Interviewer: The target is a bacterial type II toxin of the PemK/MazF family: MGNPKPVRSEVWLIDFGIAAKVRPALVVSEPYGDEDRALIGVIPHTTSIRGSQYEIQIDLPFLKRKGAFLLQGFVTVPPPYFVKKLGMLSESQMKLIENGLKDWLRL

The starting binder is a nanobody, numbered sequentially along its chain: QVKLQESGGGLVQPGGSLRLSCASSVPISSFDIMGWYRQAPGKQRELVAGIINDYSTEYADSVKGRFTISRDDAKNTVFLQMNSLTTEDTAVYYCNAEKYRGGRKYDYWGQGTQVTVSS

Predicted complex (target, then binder):
Amino acid sequence: MGNPKPVRSEVWLIDFGIAAKVRPALVVSEPYGDEDRALIGVIPHTTSIRGSQYEIQIDLPFLKRKGAFLLQGFVTVPPPYFVKKLGMLSESQMKLIENGLKDWLRL
Amino acid sequence: QVKLQESGGGLVQPGGSLRLSCASSVPISSFDIMGWYRQAPGKQRELVAGIINDYSTEYADSVKGRFTISRDDAKNTVFLQMNSLTTEDTAVYYCNAEKYRGGRKYDYWGQGTQVTVSS
Repeated sequence: MGNPKPVRSEVWLIDFGIAAKVRPALVVSEPYGDEDRALIGVIPHTTSIRGSQYEIQIDLPFLKRKGAFLLQGFVTVPPPYFVKKLGMLSESQMKLIENGLKDWLRL
Repeated sequence: QVKLQESGGGLVQPGGSLRLSCASSVPISSFDIMGWYRQAPGKQRELVAGIINDYSTEYADSVKGRFTISRDDAKNTVFLQMNSLTTEDTAVYYCNAEKYRGGRKYDYWGQGTQVTVSS
């Protein structure tokens, strides 16, 4: 089986480490080329809501558990850790994420 | 040692229903993905239904609306409710569980249970 090819706006189940912490995450990075590192930028989904301005709540039909994309959880993940594609955000939903990232990172 | 044991198969008439069970020797919360596959004579094994933790479910197009996957963590069991059965559903049904840990995939299979849909 070939390596997964996650695309910006897709939500994947991702292996985040040994503690059996696979969870959904949103791909937000652009595709890398041959001279780049093979790393994909993602925003993890969390059900541990605190009311932070950096928790972006989006209702998705393919996620039964309510929660938020936690901008402050941004991390890069190599392709072998991507387990399964779950779905995609709409263009308007992606704008919510992008605006939150701009605010968080002062871009 | 992880063991998965299927039950609930058998002979059923077209239009009938069956409920398959897959009992696990370990807590099913320890798996990331569980599912049912089937293999009819002369065909490749195909995914029937999957349950991804408590996040989502997926179904083969041929069974959507007729089959339902569910789980009961207290019983360490995953179920497949099969309604409106047709002869095309005749196959051996296998339980599968997957665990992902630090980039490694651990894959577990039951021995299978026969479902036969016939008049």

How does it sit?

Designer: On the binder, CDR1 lies against the target's Leu13 and Val22, CDR2 reaches target Pro24, Lys64, Arg65 and Lys84, and CDR3 gathers around target Asp15, Tyr81 and Val83. All structures and binding outcomes here are computed, with no measured affinities behind them. Each variant is compared with the best design so far, the parent sequence.

Interviewer: Take the binder swaps D32L, I52D and Y55Q.

Designer: Asp32 in CDR1 touches target Val22. In CDR2, Ile52 rests on target Leu13 and Lys84, while Tyr55 meets Pro24 and Arg65 and hydrogen-bonds to Lys64, backbone to backbone. The variant ranks far lower, with no reliable placement. Losing greasy surface at 52 and 55 may be responsible.

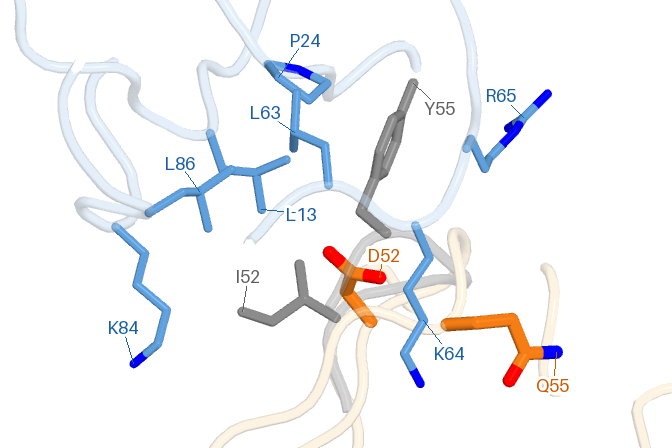
Y55Q and I52D overlaid on the parent pose near target Leu13, Pro24 and Lys84, with old side chains gray, new ones orange and target residues blue. These views use one predicted model apiece and draw its polar contacts as dashes; a bond that most other predictions lack is treated as absent in the text.

Interviewer: What about I33L with Y100V?

Designer: Ile33 in CDR1 contacts target Leu13, and Tyr100 in CDR3 lies against target Asp15 and Val83. The pair is predicted to be very harmful, leaving the binding mode uncertain. Valine may be too short to span that site.

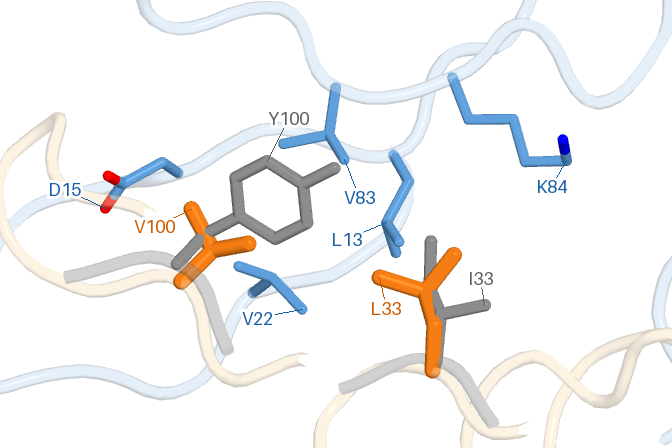
Y100V and I33L with target Leu13, Asp15 and Val83.

Interviewer: And D32N with E58H?

Designer: Asp32 touches target Val22, and Glu58 in CDR2 forms a salt bridge with target Lys84. This ranks lower. Asn32 keeps its contact, but His58 offers only a hydrogen bond, and binder Gly102 loses its bond to target Tyr81. Giving up the charge pair is a plausible cost.

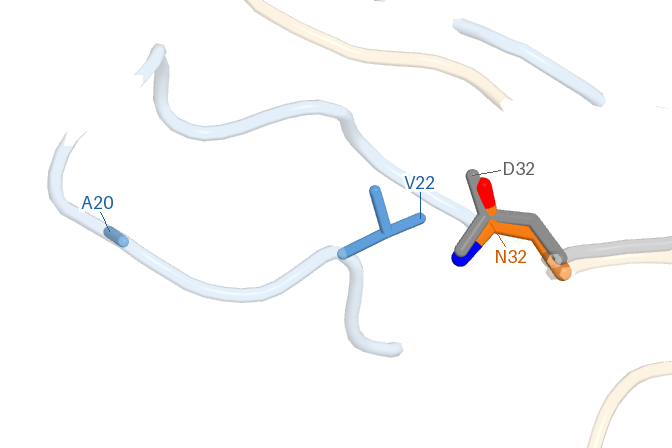
D32N beside target Ala20 and Val22.

Interviewer: How do D54E, T57S and G103L fare?

Designer: In CDR2, Asp54 pairs with target Arg65 and Thr57 grazes Lys64. In CDR3, Gly103 bonds through its backbone to target Asp15. The variant ranks much lower and has no dependable pose. Glycine permits backbone shapes that leucine resists, so position 103 is a suspect.

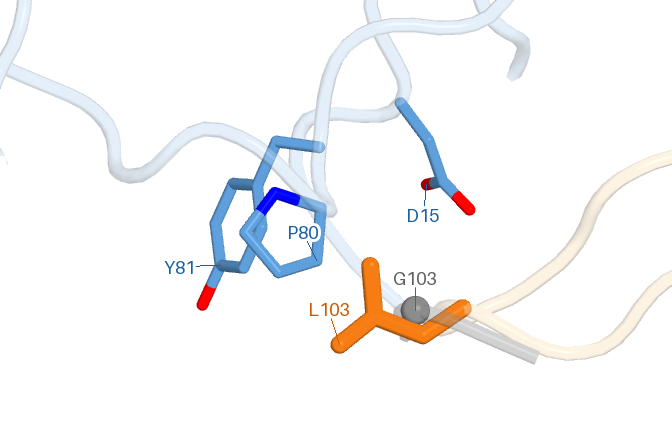
G103L near target Asp15, Pro80 and Tyr81.

Interviewer: Suppose we take Y55W and S56G.

Designer: Tyr55 sits against target Pro24 and Arg65, and its neighbour Ser56 skims target Phe62 and Leu86. Together the swaps are predicted to be helpful, and they enter the parent sequence. Trp55 keeps the old contacts, including the Lys64 backbone bond, and adds target His45 and Leu63, while Gly56 brushes Lys64. The larger ring probably fills the site better, though glycine may contribute.

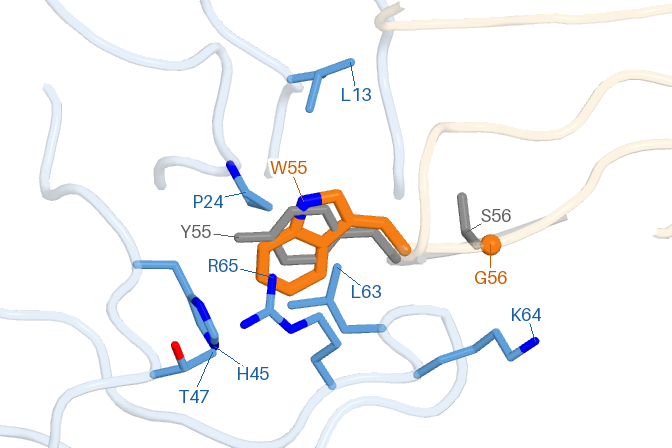
Y55W and S56G among target Pro24, His45, Leu63, Lys64 and Arg65.

Interviewer: What happens with I52L, R101I and R104L?

Designer: Ile52 contacts target Leu13 and Lys84. In CDR3, Arg101 has a backbone bond to target Asp15, which Arg104 only grazes. The rank is about level, so the parent sequence stays. Leu52 keeps Lys84, positions 52 and 33 both lose Leu13, and Ile101 and Leu104 merely brush Asp15. Neither arginine seems essential here.

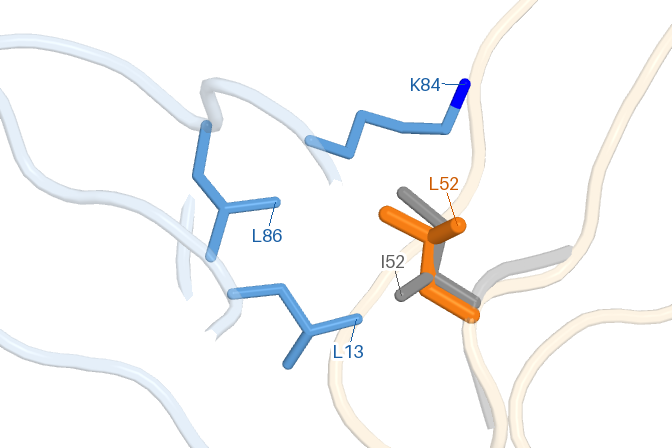
I52L beside target Leu13, Lys84 and Leu86.

Interviewer: And N53G with D54E?

Designer: Asn53 in CDR2 has no lasting target contact, and Asp54 makes the salt bridge to target Arg65. This variant ranks higher and becomes the parent sequence. Glu54 keeps the bridge and Gly53 stays clear of the target, while binder Ile52 gains target Leu86 and Trp55 gains Thr47. A longer acid beside a flexible glycine may let the loop settle more snugly.

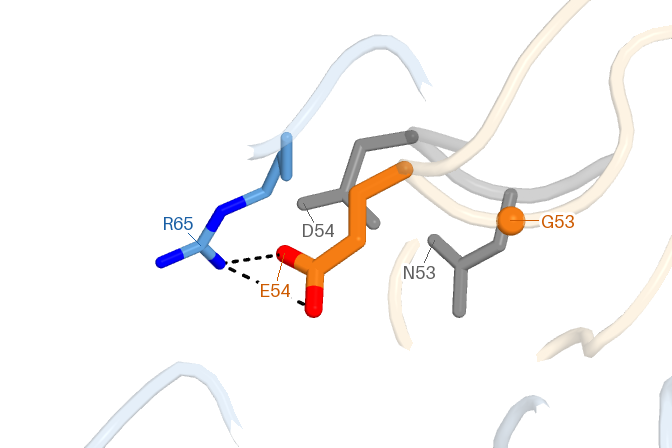
D54E and N53G with target Arg65.

Interviewer: What do G56R and R101S do?

Designer: Gly56 lightly touches target Lys64, and Arg101 now skims target Asp15 and Ile18. The prediction is strongly harmful, with no trustworthy pose. Arginine at 56 could bring unwelcome bulk and positive charge near Lys64, but the serine cannot be cleared.

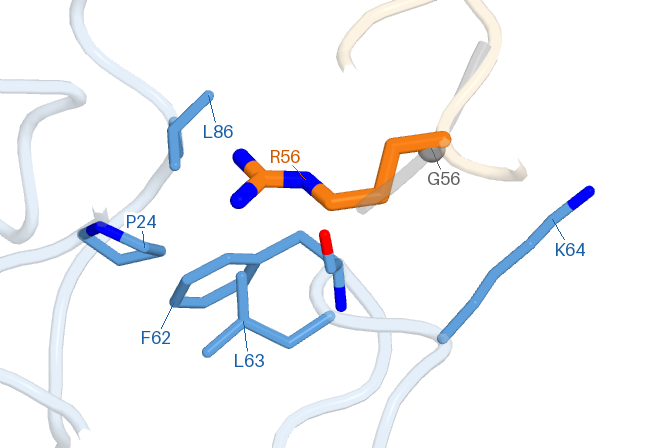
G56R overlaid on the parent pose near target Phe62, Leu63 and Lys64.

Interviewer: Consider W55M and Y100L.

Designer: Trp55 nestles among target Pro24, His45, Thr47, Leu63 and Arg65, and Tyr100 covers Asp15 and Val83. The variant ranks far lower and cannot be placed with confidence. Methionine probably cannot replace that broad ring, and leucine has no polar group to offer Asp15.

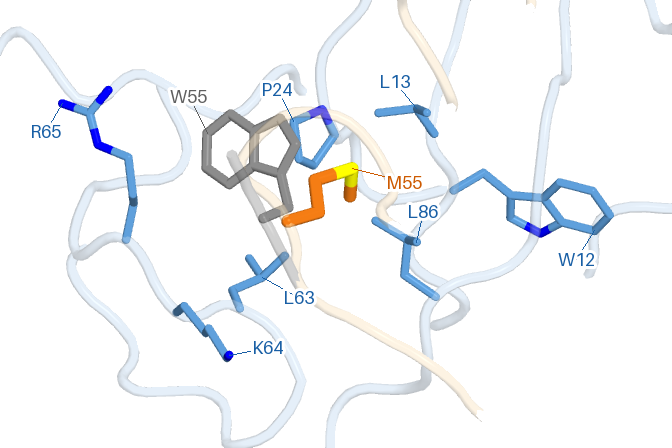
W55M overlaid on the parent pose near target Pro24, Leu63 and Arg65.

Interviewer: How about I52W and K105R?

Designer: Ile52 now rests on target Lys84 and Leu86, while Lys105 in CDR3 makes no steady contact. These are predicted to be very harmful. Trp52 adds target Leu13 and Arg105 stays free, but binder Trp55 loses Leu63. The new ring may crowd the loop, so extra contact need not mean a better fit.

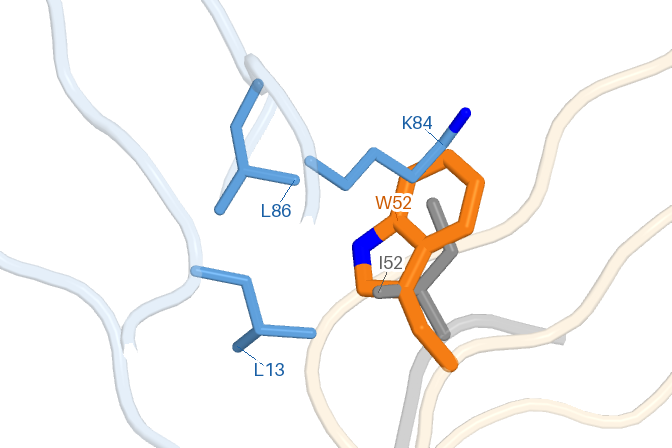
I52W against target Leu13, Lys84 and Leu86.

Interviewer: And D32V with G103N?

Designer: Asp32 lies against target Val22, and Gly103 has its backbone bond to Asp15. The result ranks much lower, without a credible pose. Glycine's flexibility may again be missed, though losing the aspartate could also matter.

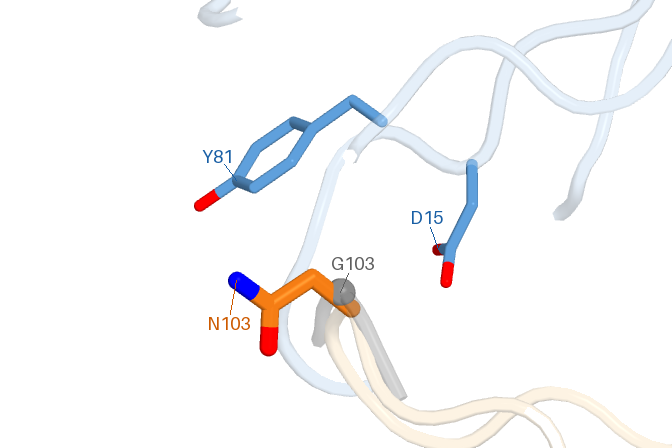
G103N near target Asp15 and Tyr81.

Interviewer: What about I52V with K105S?

Designer: Ile52 touches target Lys84 and Leu86, and Lys105 has no regular partner. The pair is predicted to be harmful. Val52 retains only Lys84, and Ser105 remains uninvolved. Valine may be a little small to fill the space.

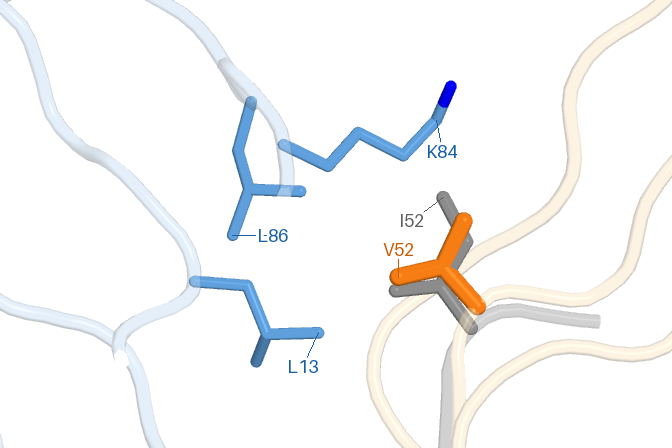
I52V beside target Leu13, Lys84 and Leu86.

Interviewer: Take Y100R and G102L.

Designer: Tyr100 contacts target Asp15 and Val83, and Gly102 in CDR3 makes backbone bonds to Asp15 and Tyr81. This ranks lower. Those contacts all survive and Leu102 adds target Gly17 and Ile18, so the contacts don't explain the drop. Arg100 forms no salt bridge with Asp15, despite the opposite charges.

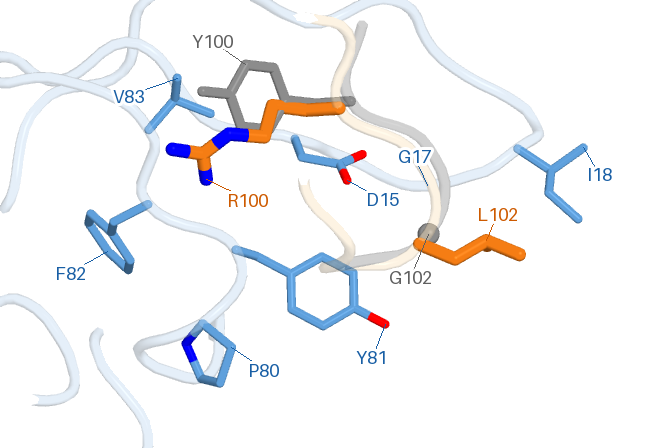
G102L and Y100R with target Asp15, Gly17, Ile18, Tyr81 and Val83.

Interviewer: What of E54Q and E58W?

Designer: Glu54 forms a salt bridge with target Arg65, and Glu58 with Lys84. Replacing both is predicted to be severely harmful. Gln54 only skims Lys64 and Arg65, and Trp58 finds no stable partner. This basic patch appears to want acids, although the two losses can't be weighed separately.

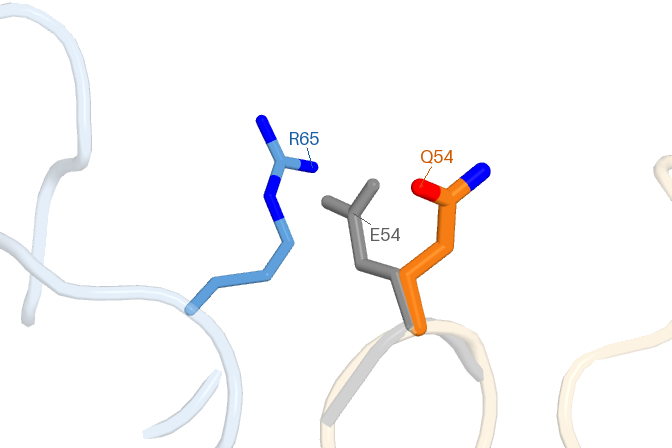
E54Q beside target Arg65.

Interviewer: And I33L, Y100F and G102A?

Designer: Ile33 touches target Leu13, Tyr100 meets Asp15 and Val83, and Gly102 bonds to Asp15 and Tyr81. The set is predicted to be harmless but no improvement, so it isn't kept. Leu33 shifts to target Lys84, Phe100 keeps tyrosine's contacts, and Ala102 trades the Tyr81 bond for contact with Ile18. Tyrosine's hydroxyl looks dispensable, and Y100V becomes the likelier culprit in the earlier I33L pair.

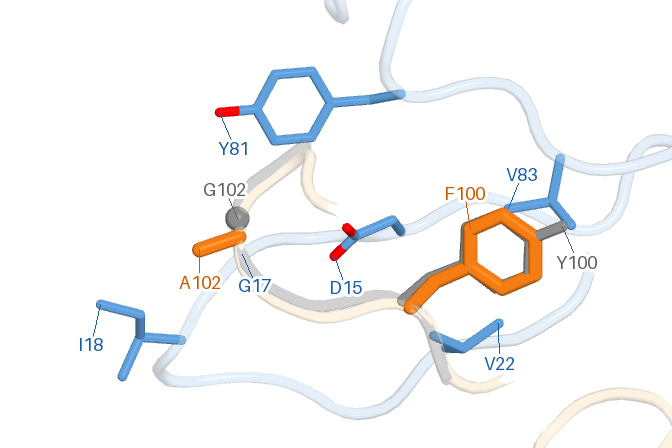
Y100F and G102A with target Asp15, Ile18, Tyr81 and Val83.

Interviewer: How do I52L, Y100Q and R104K fare?

Designer: Ile52 rests on target Lys84 and Leu86, Tyr100 lies on Asp15 and Val83, and Arg104 grazes Asp15. The variant ranks higher and is the new parent sequence. Gln100 keeps tyrosine's contacts and hydrogen-bonds to Asp15 and the backbone of target Pro80. Leu52 holds only Lys84, and Lys104 has no steady contact.

Elsewhere, binder Ser29 gains a backbone bond to target Lys21, Arg101 also meets Lys21, and Trp55 picks up Leu13 as Ile33 loses it. Glutamine's amide is the likeliest source of the gain, though it isn't isolated.

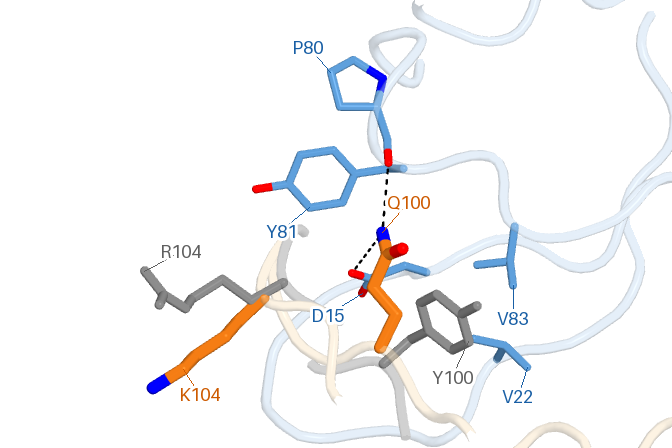
Y100Q and R104K with target Asp15, Pro80 and Val83.

Interviewer: What happens with D32S and Q100F?

Designer: Asp32 touches target Val22, and Gln100 bonds to Asp15 and Pro80. This ranks far lower. Ser32 keeps Val22 and Phe100 still covers Asp15 and Val83, but the amide's bonds vanish. Binder Ser29 and Arg101 lose Lys21 and Trp55 loses Leu63, though Glu58 gains packing against Lys84. That supports a role for glutamine, with the serine possibly adding to the cost.

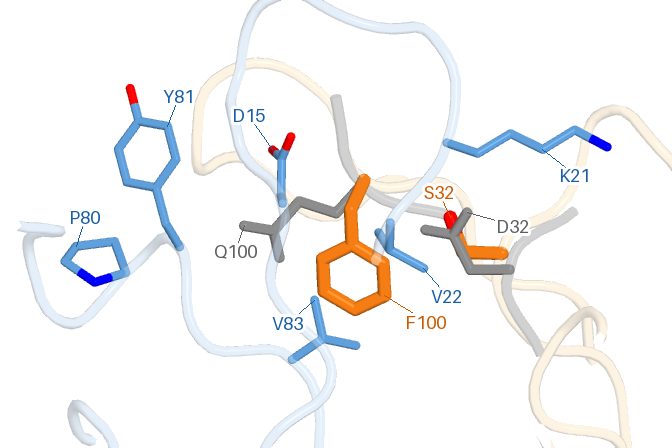
Q100F and D32S with target Asp15, Lys21, Val22 and Pro80.

Interviewer: And F31Y, Q100R and G103I?

Designer: Phe31 in CDR1 brushes target Lys21, Gln100 bonds to Asp15 and Pro80, and Gly103 to Asp15. The combination is predicted to be very harmful, and its placement is unresolved. Losing the amide or stiffening the loop with isoleucine could each account for that.

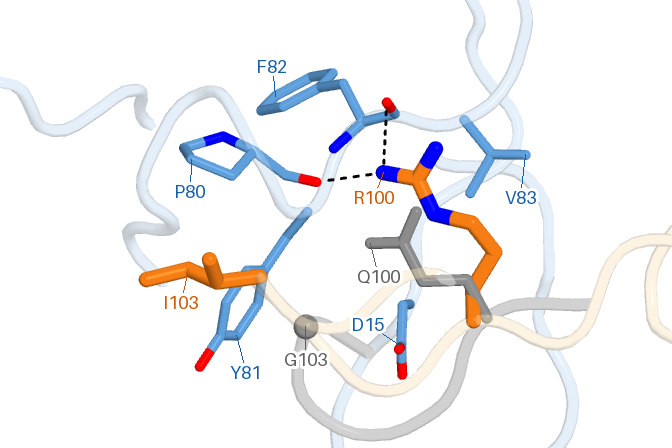
Q100R and G103I near target Asp15, Pro80 and Tyr81.

Interviewer: What about E58N, R101M and G103Y?

Designer: Glu58 pairs with target Lys84, Arg101 lies against Ile18 and Lys21, and Gly103 bonds to Asp15. The variant ranks much lower, with no convincing pose. It gives up both a bridging acid and the flexible glycine, so the cause may be shared.

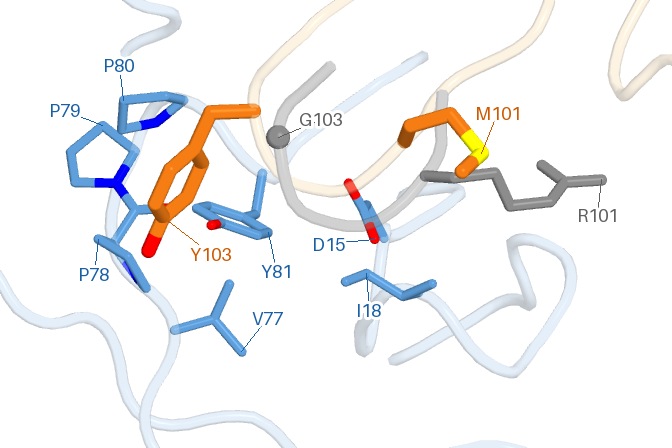
R101M and G103Y overlaid on the parent pose near target Asp15, Ile18 and Tyr81.

Interviewer: Which design comes out best overall?

Designer: The one carrying I52L, N53G, D54E, Y55W, S56G, Y100Q and R104K. It ranks far higher than the start, with a confidently predicted interface: QVKLQESGGGLVQPGGSLRLSCASSVPISSFDIMGWYRQAPGKQRELVAGILGEWGTEYADSVKGRFTISRDDAKNTVFLQMNSLTTEDTAVYYCNAEKQRGGKKYDYWGQGTQVTVSS

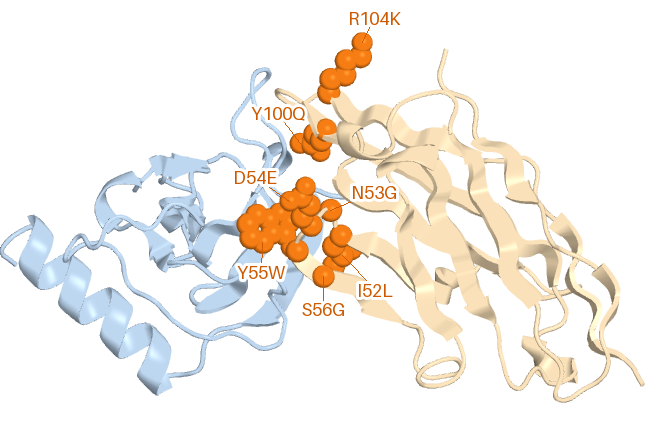
The whole final complex, with the target pale blue, the binder pale orange and side chains that differ from the start as orange spheres.

Interviewer: So what does this target want from a binder?

Designer: In CDR2, the predictions favor tryptophan at 55, set among target Leu13, Pro24, His45, Thr47, Leu63 and Arg65, with its backbone bonded to Lys64. They favor acids at 54 and 58 for target Arg65 and Lys84, leucine or isoleucine at 52, and glycines at 53 and 56.

In CDR3, they favor glutamine at 100, bonding to target Asp15 and Pro80, with the backbones of Gly102 and Gly103 also holding Asp15. In CDR1, Asp32 against target Val22 is worth keeping, since every variant replacing it ranks lower, though its contacts don't show why.

They argue against neutralizing those acids, shrinking 55, adding bulk at 56, using tryptophan, valine or aspartate at 52, placing valine, leucine or arginine at 100, and putting any of the tested side chains at 103. Every swap comes with others, so each preference remains an inference.